Researcher: The target is bacterial 6-carboxy-5,6,7,8-tetrahydropterin synthase.

Target sequence: MDIYKIFTIEAARSLPNLPDDHPCKNIHGHSFKIIITASGDIQKNTGFVMDFEDLNQAFHPIHQLLDHSYLNDIEGLENPSSEILCVWIWKKLSKTIPTLKQIEIKETDLTGCIYKGD

Starting binder: GEEERRREERKLVISLLVYISKKYGKEIRKNGNKVYEIIKEKAEIFLDAEDPYELLEEILEERGLI

Here is the predicted structure of the unmutated complex.
């Protein structure tokens, strides 16, 4: 059974490897929805797959680092596309959430990036 | 305190940039570095403004950036 929680950040970024005439090469702001999905069996004692508070605590230091920041200043996010941000978050969360199934990042309600680990 | 005010300024700078980037899209991103410098330069003015989002739009419109 899958469970998920949506987190929101707002951040500045630039995409420096784009052509000089591409607008996203310049600094711009985005809202990001970050959807963290864990998967497992319903625990007999609690009735949970995973306690959402444990999910909150696992994501909290990542949220503190990303939210209201310039992403390009963060180690590993020097070229912070949504795809790269997904992989970066996975690498940090997979160490604390063994049941981590996927990360989805949406810059708009119509578009998103899904990473399920490698 | 002074540290809390600086932290609030940095957060407001990002909030203003996100707002204007979402509302005007490519027009703002074309001039993104200049827009960001204007917001940072005036961060204290925005922090004390009654409506910093409306003030930003007025400033950028006056400068022909929107």
């Amino acid at each position: 059974m899958d469970i998920y929680k949506i987190f929101t950040i707002e951040a500045a970024r630039s995409l420096p490897n784009l052509p000089d005439d591409h607008p996203c090469k310049n600094i711009h702001g985005h809202s990001f929805k970050i959807i963290i999905t864990a998967s497992g069996d319903i625990q007999k004692n609690t009735g949970f797959v995973m306690d959402f508070e444990d999910l909150n605590q696992a994501f909290h230091p990542i949220h503190q680092l990303l939210d209201h920041s310039y992403l390009n200043d963060i180690e590993g996010l020097e070229n912070p596309s949504s795809e790269i941000l997904c992989v970066w978050i996975w690498k940090k969360l997979s160490k604390t959430i063994p049941t981590l199934k996927q990360i989805e990042i949406k810059e708009t309600d119509l578009t998103g990036c899904i990473y399920k680990g490698d | 305190g002074e540290e809390e005010r600086r932290r609030e300024e940095r957060k407001l700078v990002i909030s203003l940039l996100v707002y204007i980037s979402k509302k005007y899209g490519k027009e703002i991103r074309k001039n993104g570095n200049k827009v960001y410098e204007i917001i940072k330069e005036k961060a204290e003015i925005f922090l004390d403004a009654e409506d910093p989002y409306e003030l930003l739009e007025e400033i950028l419109e006056e400068r022909g950036l929107i």

All structures and binding outcomes here are computed predictions, not measurements.

Binder K30, in the second helix, makes a backbone hydrogen bond with target N26. Is K30R predicted to bind better?

Modeller: No, predicted binding stays roughly where it was. Arginine keeps that bond, which probably needs no particular side chain, and adds contact with target P23. The starting design remains the current lead.

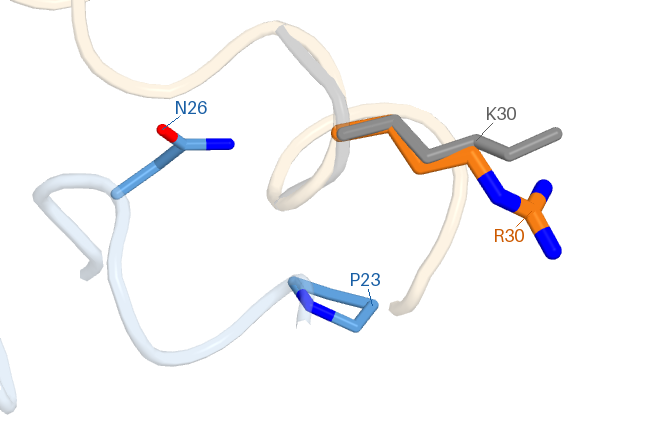
K30R beside target P23 and N26, with the old side chain gray, the new one orange and target residues blue. The close-ups each come from a single predicted structure, whose polar contacts are dashed; some don't hold up in repeat predictions, and the text doesn't count them.

Researcher: Binder N33 rests against target N26 and hydrogen-bonds to the target's I27 backbone. How does N33Y stack up?

Modeller: Behind the current lead in predicted binding. Tyrosine touches both residues and hydrogen-bonds to target S14, but loses the I27 backbone bond, which may matter more.

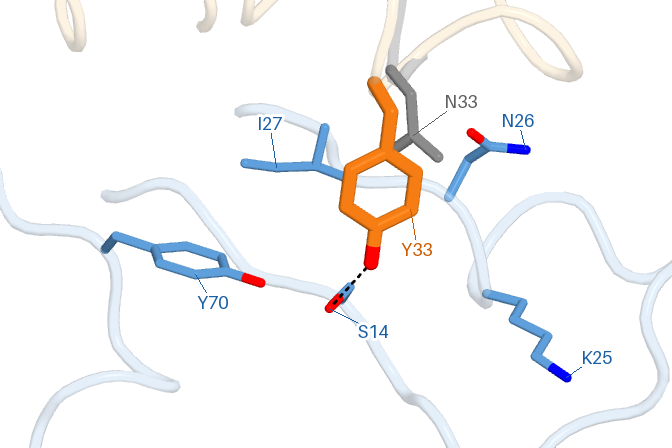
N33Y near target S14, N26 and I27.

Researcher: Binder G32 only grazes target N26 and I27. Would you classify G32D as enhancing, reducing or neutral for affinity?

Modeller: Affinity-reducing, by prediction. Aspartate settles against target N26, but binder R29 loses its backbone bond there, and binder L17 and V18 lose contacts. A side chain here may nudge the helices out of position.

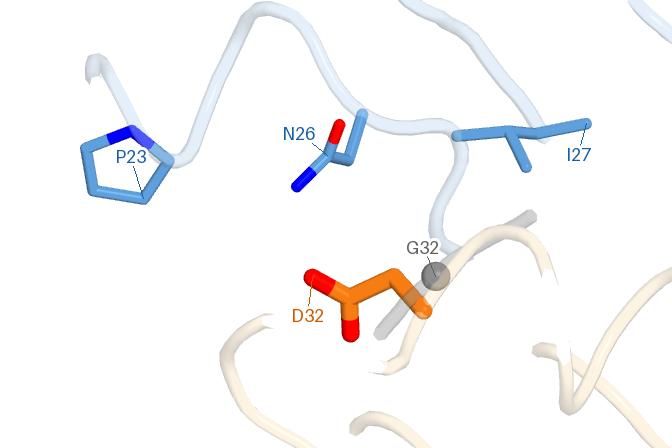
G32D near target P23, N26 and I27.

Researcher: In the first helix, binder K22 hydrogen-bonds to target S31. Does K22L help?

Modeller: No, modelled binding is about the same. Leucine only brushes target H30 and S31, so the lysine's bond seems dispensable.

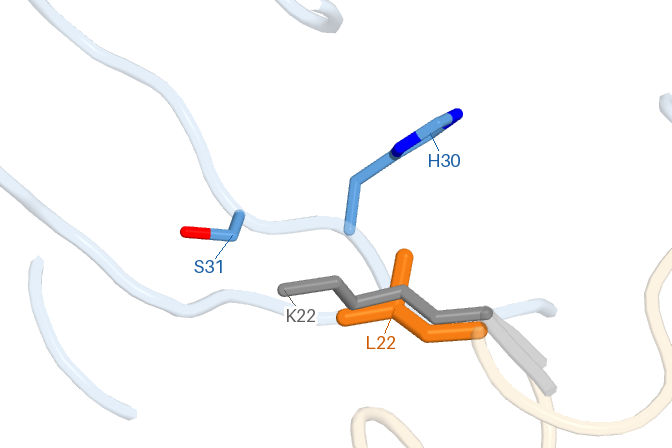
K22L beside target H30 and S31.

Researcher: How does K30Q compare, at the binder position whose backbone bonds to target N26?

Modeller: Roughly level in the prediction. The bond survives again, suggesting the positive charge contributes little.

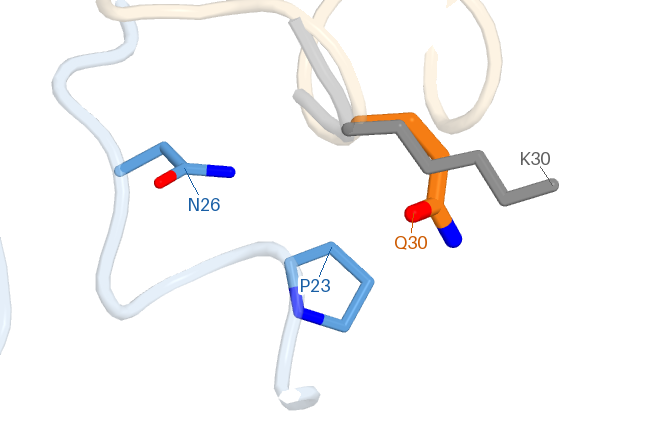
K30Q near target P23 and N26.

Researcher: Binder V18 lies against target strand residues E10, G29 and H30. How would you classify V18H?

Modeller: As reducing predicted affinity. Histidine keeps those contacts and hydrogen-bonds to target S31, while binder K22 loses its bond there. A compact, nonpolar side chain probably fits this surface better.

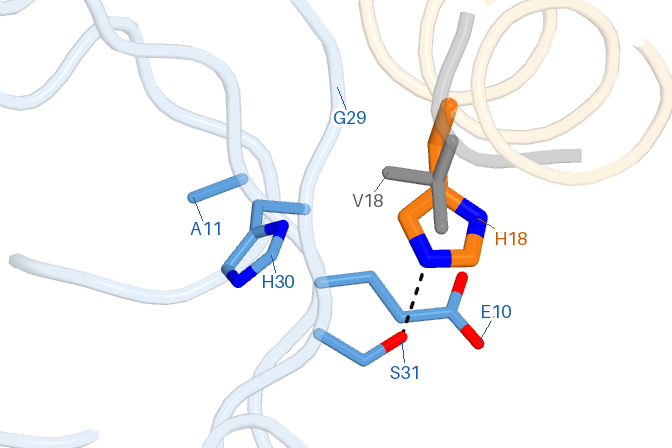
V18H against target E10, G29, H30 and S31.

Researcher: Does N33L, replacing the amide that bonds to the target's I27 backbone, make the binder stick better?

Modeller: No, predicted binding is worse. Leucine is similar in size but has no hydrogen-bonding side chain, and hardly reaches target I27. That points again to the missing bond.

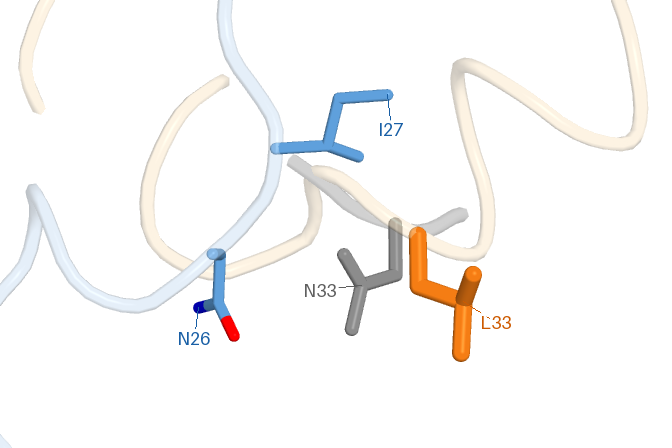
N33L near target N26 and I27.

Researcher: Binder L17 sits against target H28 and G29. Where does L17M stand?

Modeller: Ahead in predicted binding, so it becomes the current lead. Methionine lies against target I27 instead. Binder I28 now meets target H28, binder K22 forms a salt bridge with target E10, and binder N33 hydrogen-bonds to target N26. An unbranched, flexible side chain may let the helices settle better.

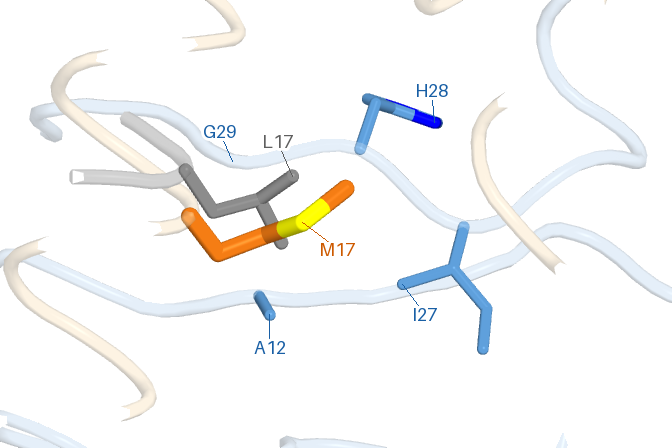
L17M among target A12, I27, H28 and G29.

Researcher: Binder K11 leans on target H68, and binder K22 bonds to target E10 and S31. How do you classify K11V/K22F?

Modeller: Affinity-reducing in the model. Valine still touches target H68, but phenylalanine finds no stable contact. The lost polar bonds could contribute, though the mutations' effects cannot be separated.

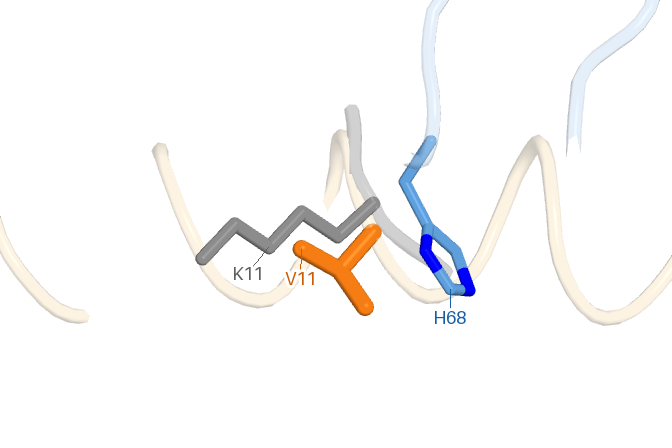
The K11V part of this candidate, beside target H68.

Researcher: Binder S15 hydrogen-bonds to target H68. Does S15Q/K22Y, which also replaces the lysine bonded to target E10 and S31, improve things?

Modeller: No, binding is predicted to weaken. Glutamine touches target H68 without the hydrogen bond, and tyrosine has no lasting contact. Either loss could be responsible.

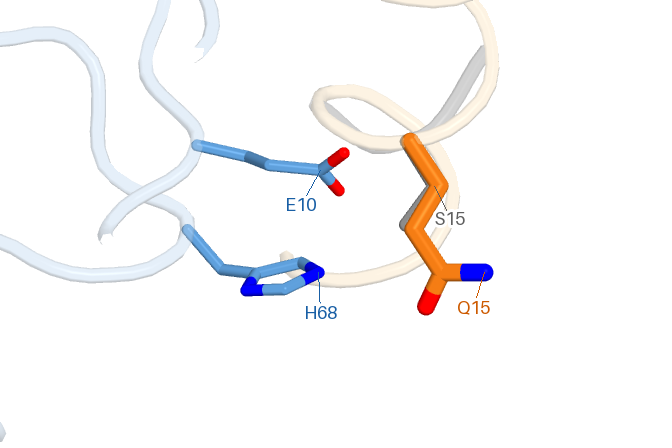
The S15Q part of this candidate, near target E10 and H68.

Researcher: Binder V18 covers target E10, G29 and H30, while binder R29 touches target P23 and makes a backbone bond with target N26. How does V18M/R29P compare?

Modeller: Far behind in predicted binding. Methionine extends to target S31, and binder K22 loses its bonds. Proline gives up both of arginine's interactions and, lacking a backbone NH, may distort the second helix. Neither mutation can be blamed alone.

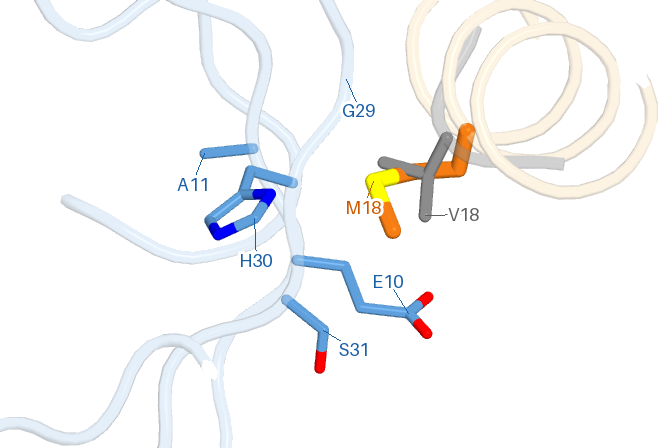
The V18M part of this candidate, against target E10, G29, H30 and S31.

Researcher: And K22E/R29K, replacing the lysine bonded to target E10 and S31 and the arginine at target P23 and N26?

Modeller: Affinity-enhancing by prediction, and the new current lead. Glutamate gives up the salt bridge but touches target H30 and hydrogen-bonds to both the side chain and backbone of target S31. Lysine keeps the backbone bond and lies along target P23, C24 and H28. Binder M17 replaces binder I28 against target H28. A closer fit at either site could explain the gain.

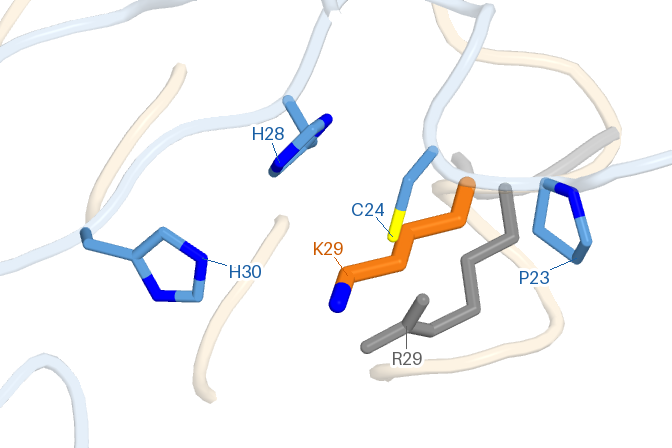
The R29K part of this candidate, near target P23, C24, H28 and H30.

Researcher: Binder M17 contacts target I27 and H28, and binder N33 bonds to target N26 and the target's I27 backbone. Does M17H/N33H bind better?

Modeller: No, predicted binding is far worse. Binder H33 keeps the bond to target N26, but the I27 backbone bond passes to binder H17. Two rigid, polar rings may suit this spot poorly, though the contacts alone don't explain so large a drop.

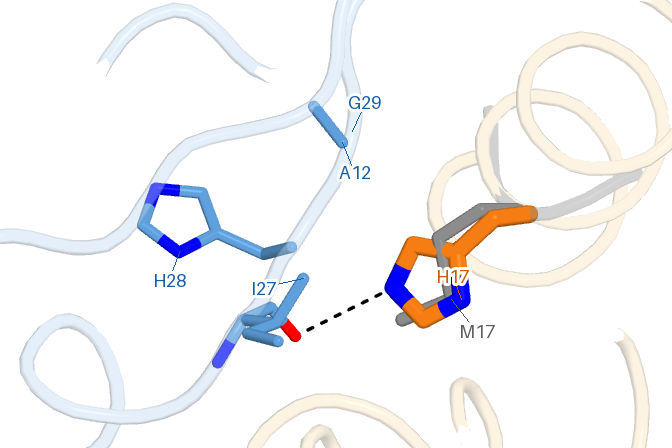
The M17H part of this candidate, among target A12, I27, H28 and G29.

Researcher: How does N33Q stack up, lengthening the amide that bonds to target N26 and I27?

Modeller: Behind, in the prediction. Glutamine loses both bonds, and binder M17 slips off target H28. The position seems to need asparagine's reach as well as its chemistry.

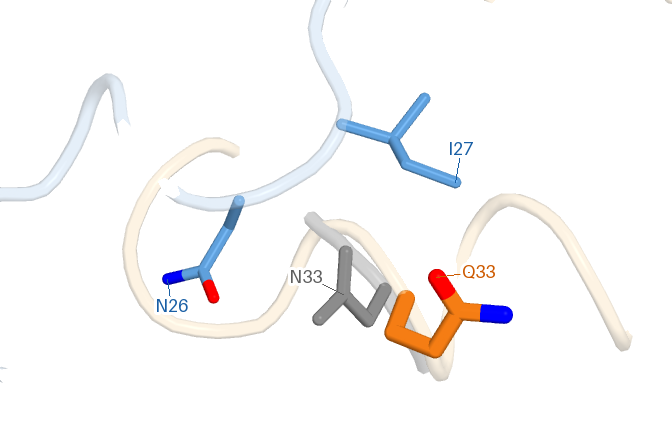
N33Q near target N26 and I27.

Researcher: Binder S21 touches target G29 and hydrogen-bonds to its backbone, while binder K26 has no consistent contact. How would you classify S21T/K26Y?

Modeller: As enhancing predicted affinity, so it becomes the current lead. Threonine keeps the bond and adds contact with target H28, while tyrosine rests on target P23, although binder E22 leaves target H30. The extra methyl group and the ring against proline are both plausible contributors.

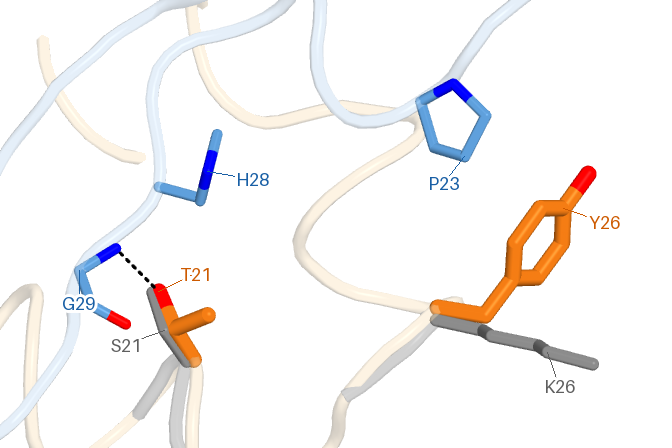
S21T/K26Y beside target P23, H28 and G29.

Researcher: Binder M17 lies on target I27 and H28. Does M17I strengthen binding?

Modeller: No, it is expected to stay about the same. Isoleucine touches only target H28, so the I27 contact and methionine's flexibility appear nonessential in this design.

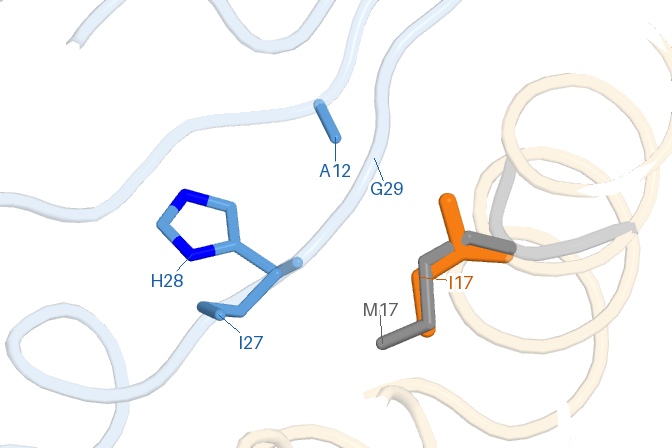
M17I among target A12, I27, H28 and G29.

Researcher: How does M17F compare, at that same spot on target I27 and H28?

Modeller: Behind in modelled binding. Phenylalanine keeps both contacts and adds target A12 and G29, but the ring is probably too bulky to sit comfortably.

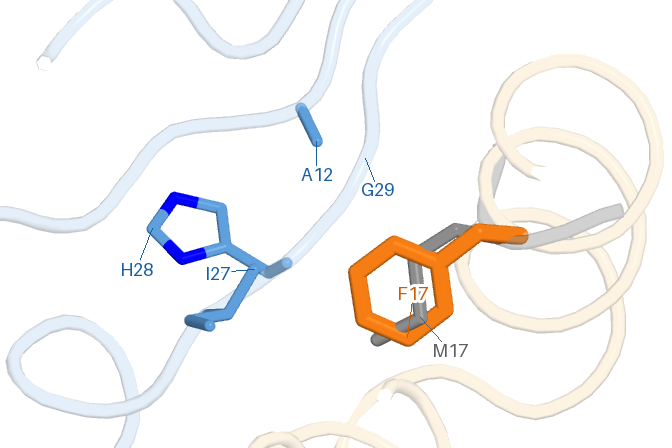
M17F among target A12, I27, H28 and G29.

Researcher: And how do you classify M17V there?

Modeller: Neutral for predicted affinity. Like isoleucine, valine contacts only target H28, and a modest aliphatic side chain seems sufficient. The current lead keeps methionine.

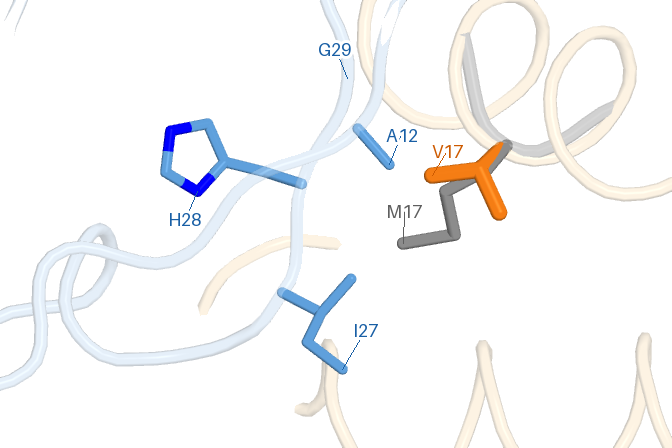
M17V among target A12, I27, H28 and G29.

Researcher: Binder N31 scarcely meets target N26. Does N31H help?

Modeller: No, predicted binding is roughly unchanged. Histidine is just as peripheral, which likely explains it, and the current lead stands.

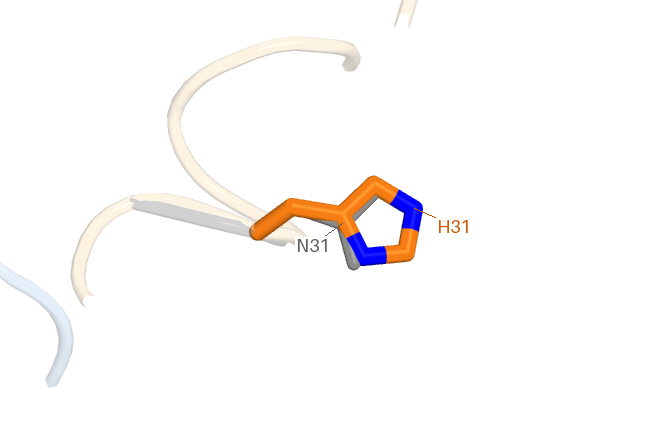
N31H, with no target residue close enough to be drawn.

Researcher: Which design comes out best overall?

Modeller: The one carrying L17M/S21T/K22E/K26Y/R29K. It is predicted to bind far better than the starting design, with a confidently modelled interface.

Final binder: GEEERRREERKLVISLMVYITEKYGYEIKKNGNKVYEIIKEKAEIFLDAEDPYELLEEILEERGLI

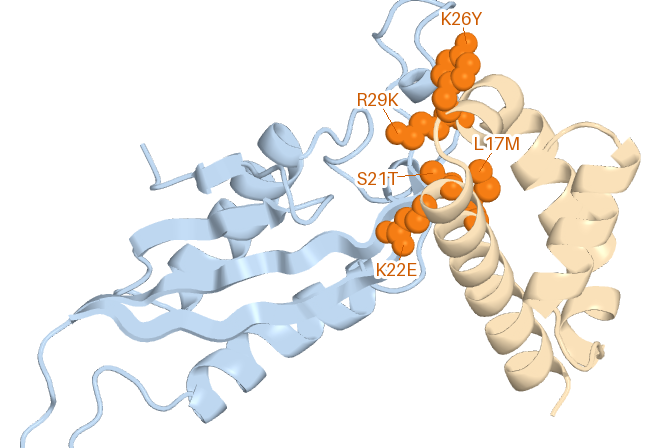
The whole final complex, with the target pale blue, the binder pale orange and side chains that differ from the start as orange spheres.

Researcher: What does this target want from a binder?

Modeller: The predictions favor a close fit along target N26 to S31, with exposed backbone groups met by polar side chains of the right length. The clearest case is binder N33 at the target's I27 backbone, a bond no replacement at that position kept. Binder T21 and E22 similarly engage the backbone of target G29 and S31. Between these bonds, the predictions prefer aliphatic side chains: methionine, isoleucine or valine at binder position 17, and valine at 18.

At one edge, binder Y26 and K29 cover target P23, though they, like T21 and E22, arrived only in paired mutations. At the other, binder K11, I14 and S15 surround target H68. Binder Y36 rests on target I27, but neither it nor I14 was varied. Binder positions 30 and 31 tolerate the changes tried.

The predictions argue against rings at binder positions 17 and 18, aspartate at 32 and replacing N33. Proline at 29 and aromatics at 22 are also suspect, on paired evidence only. Extra contacts alone do not reliably improve predicted binding.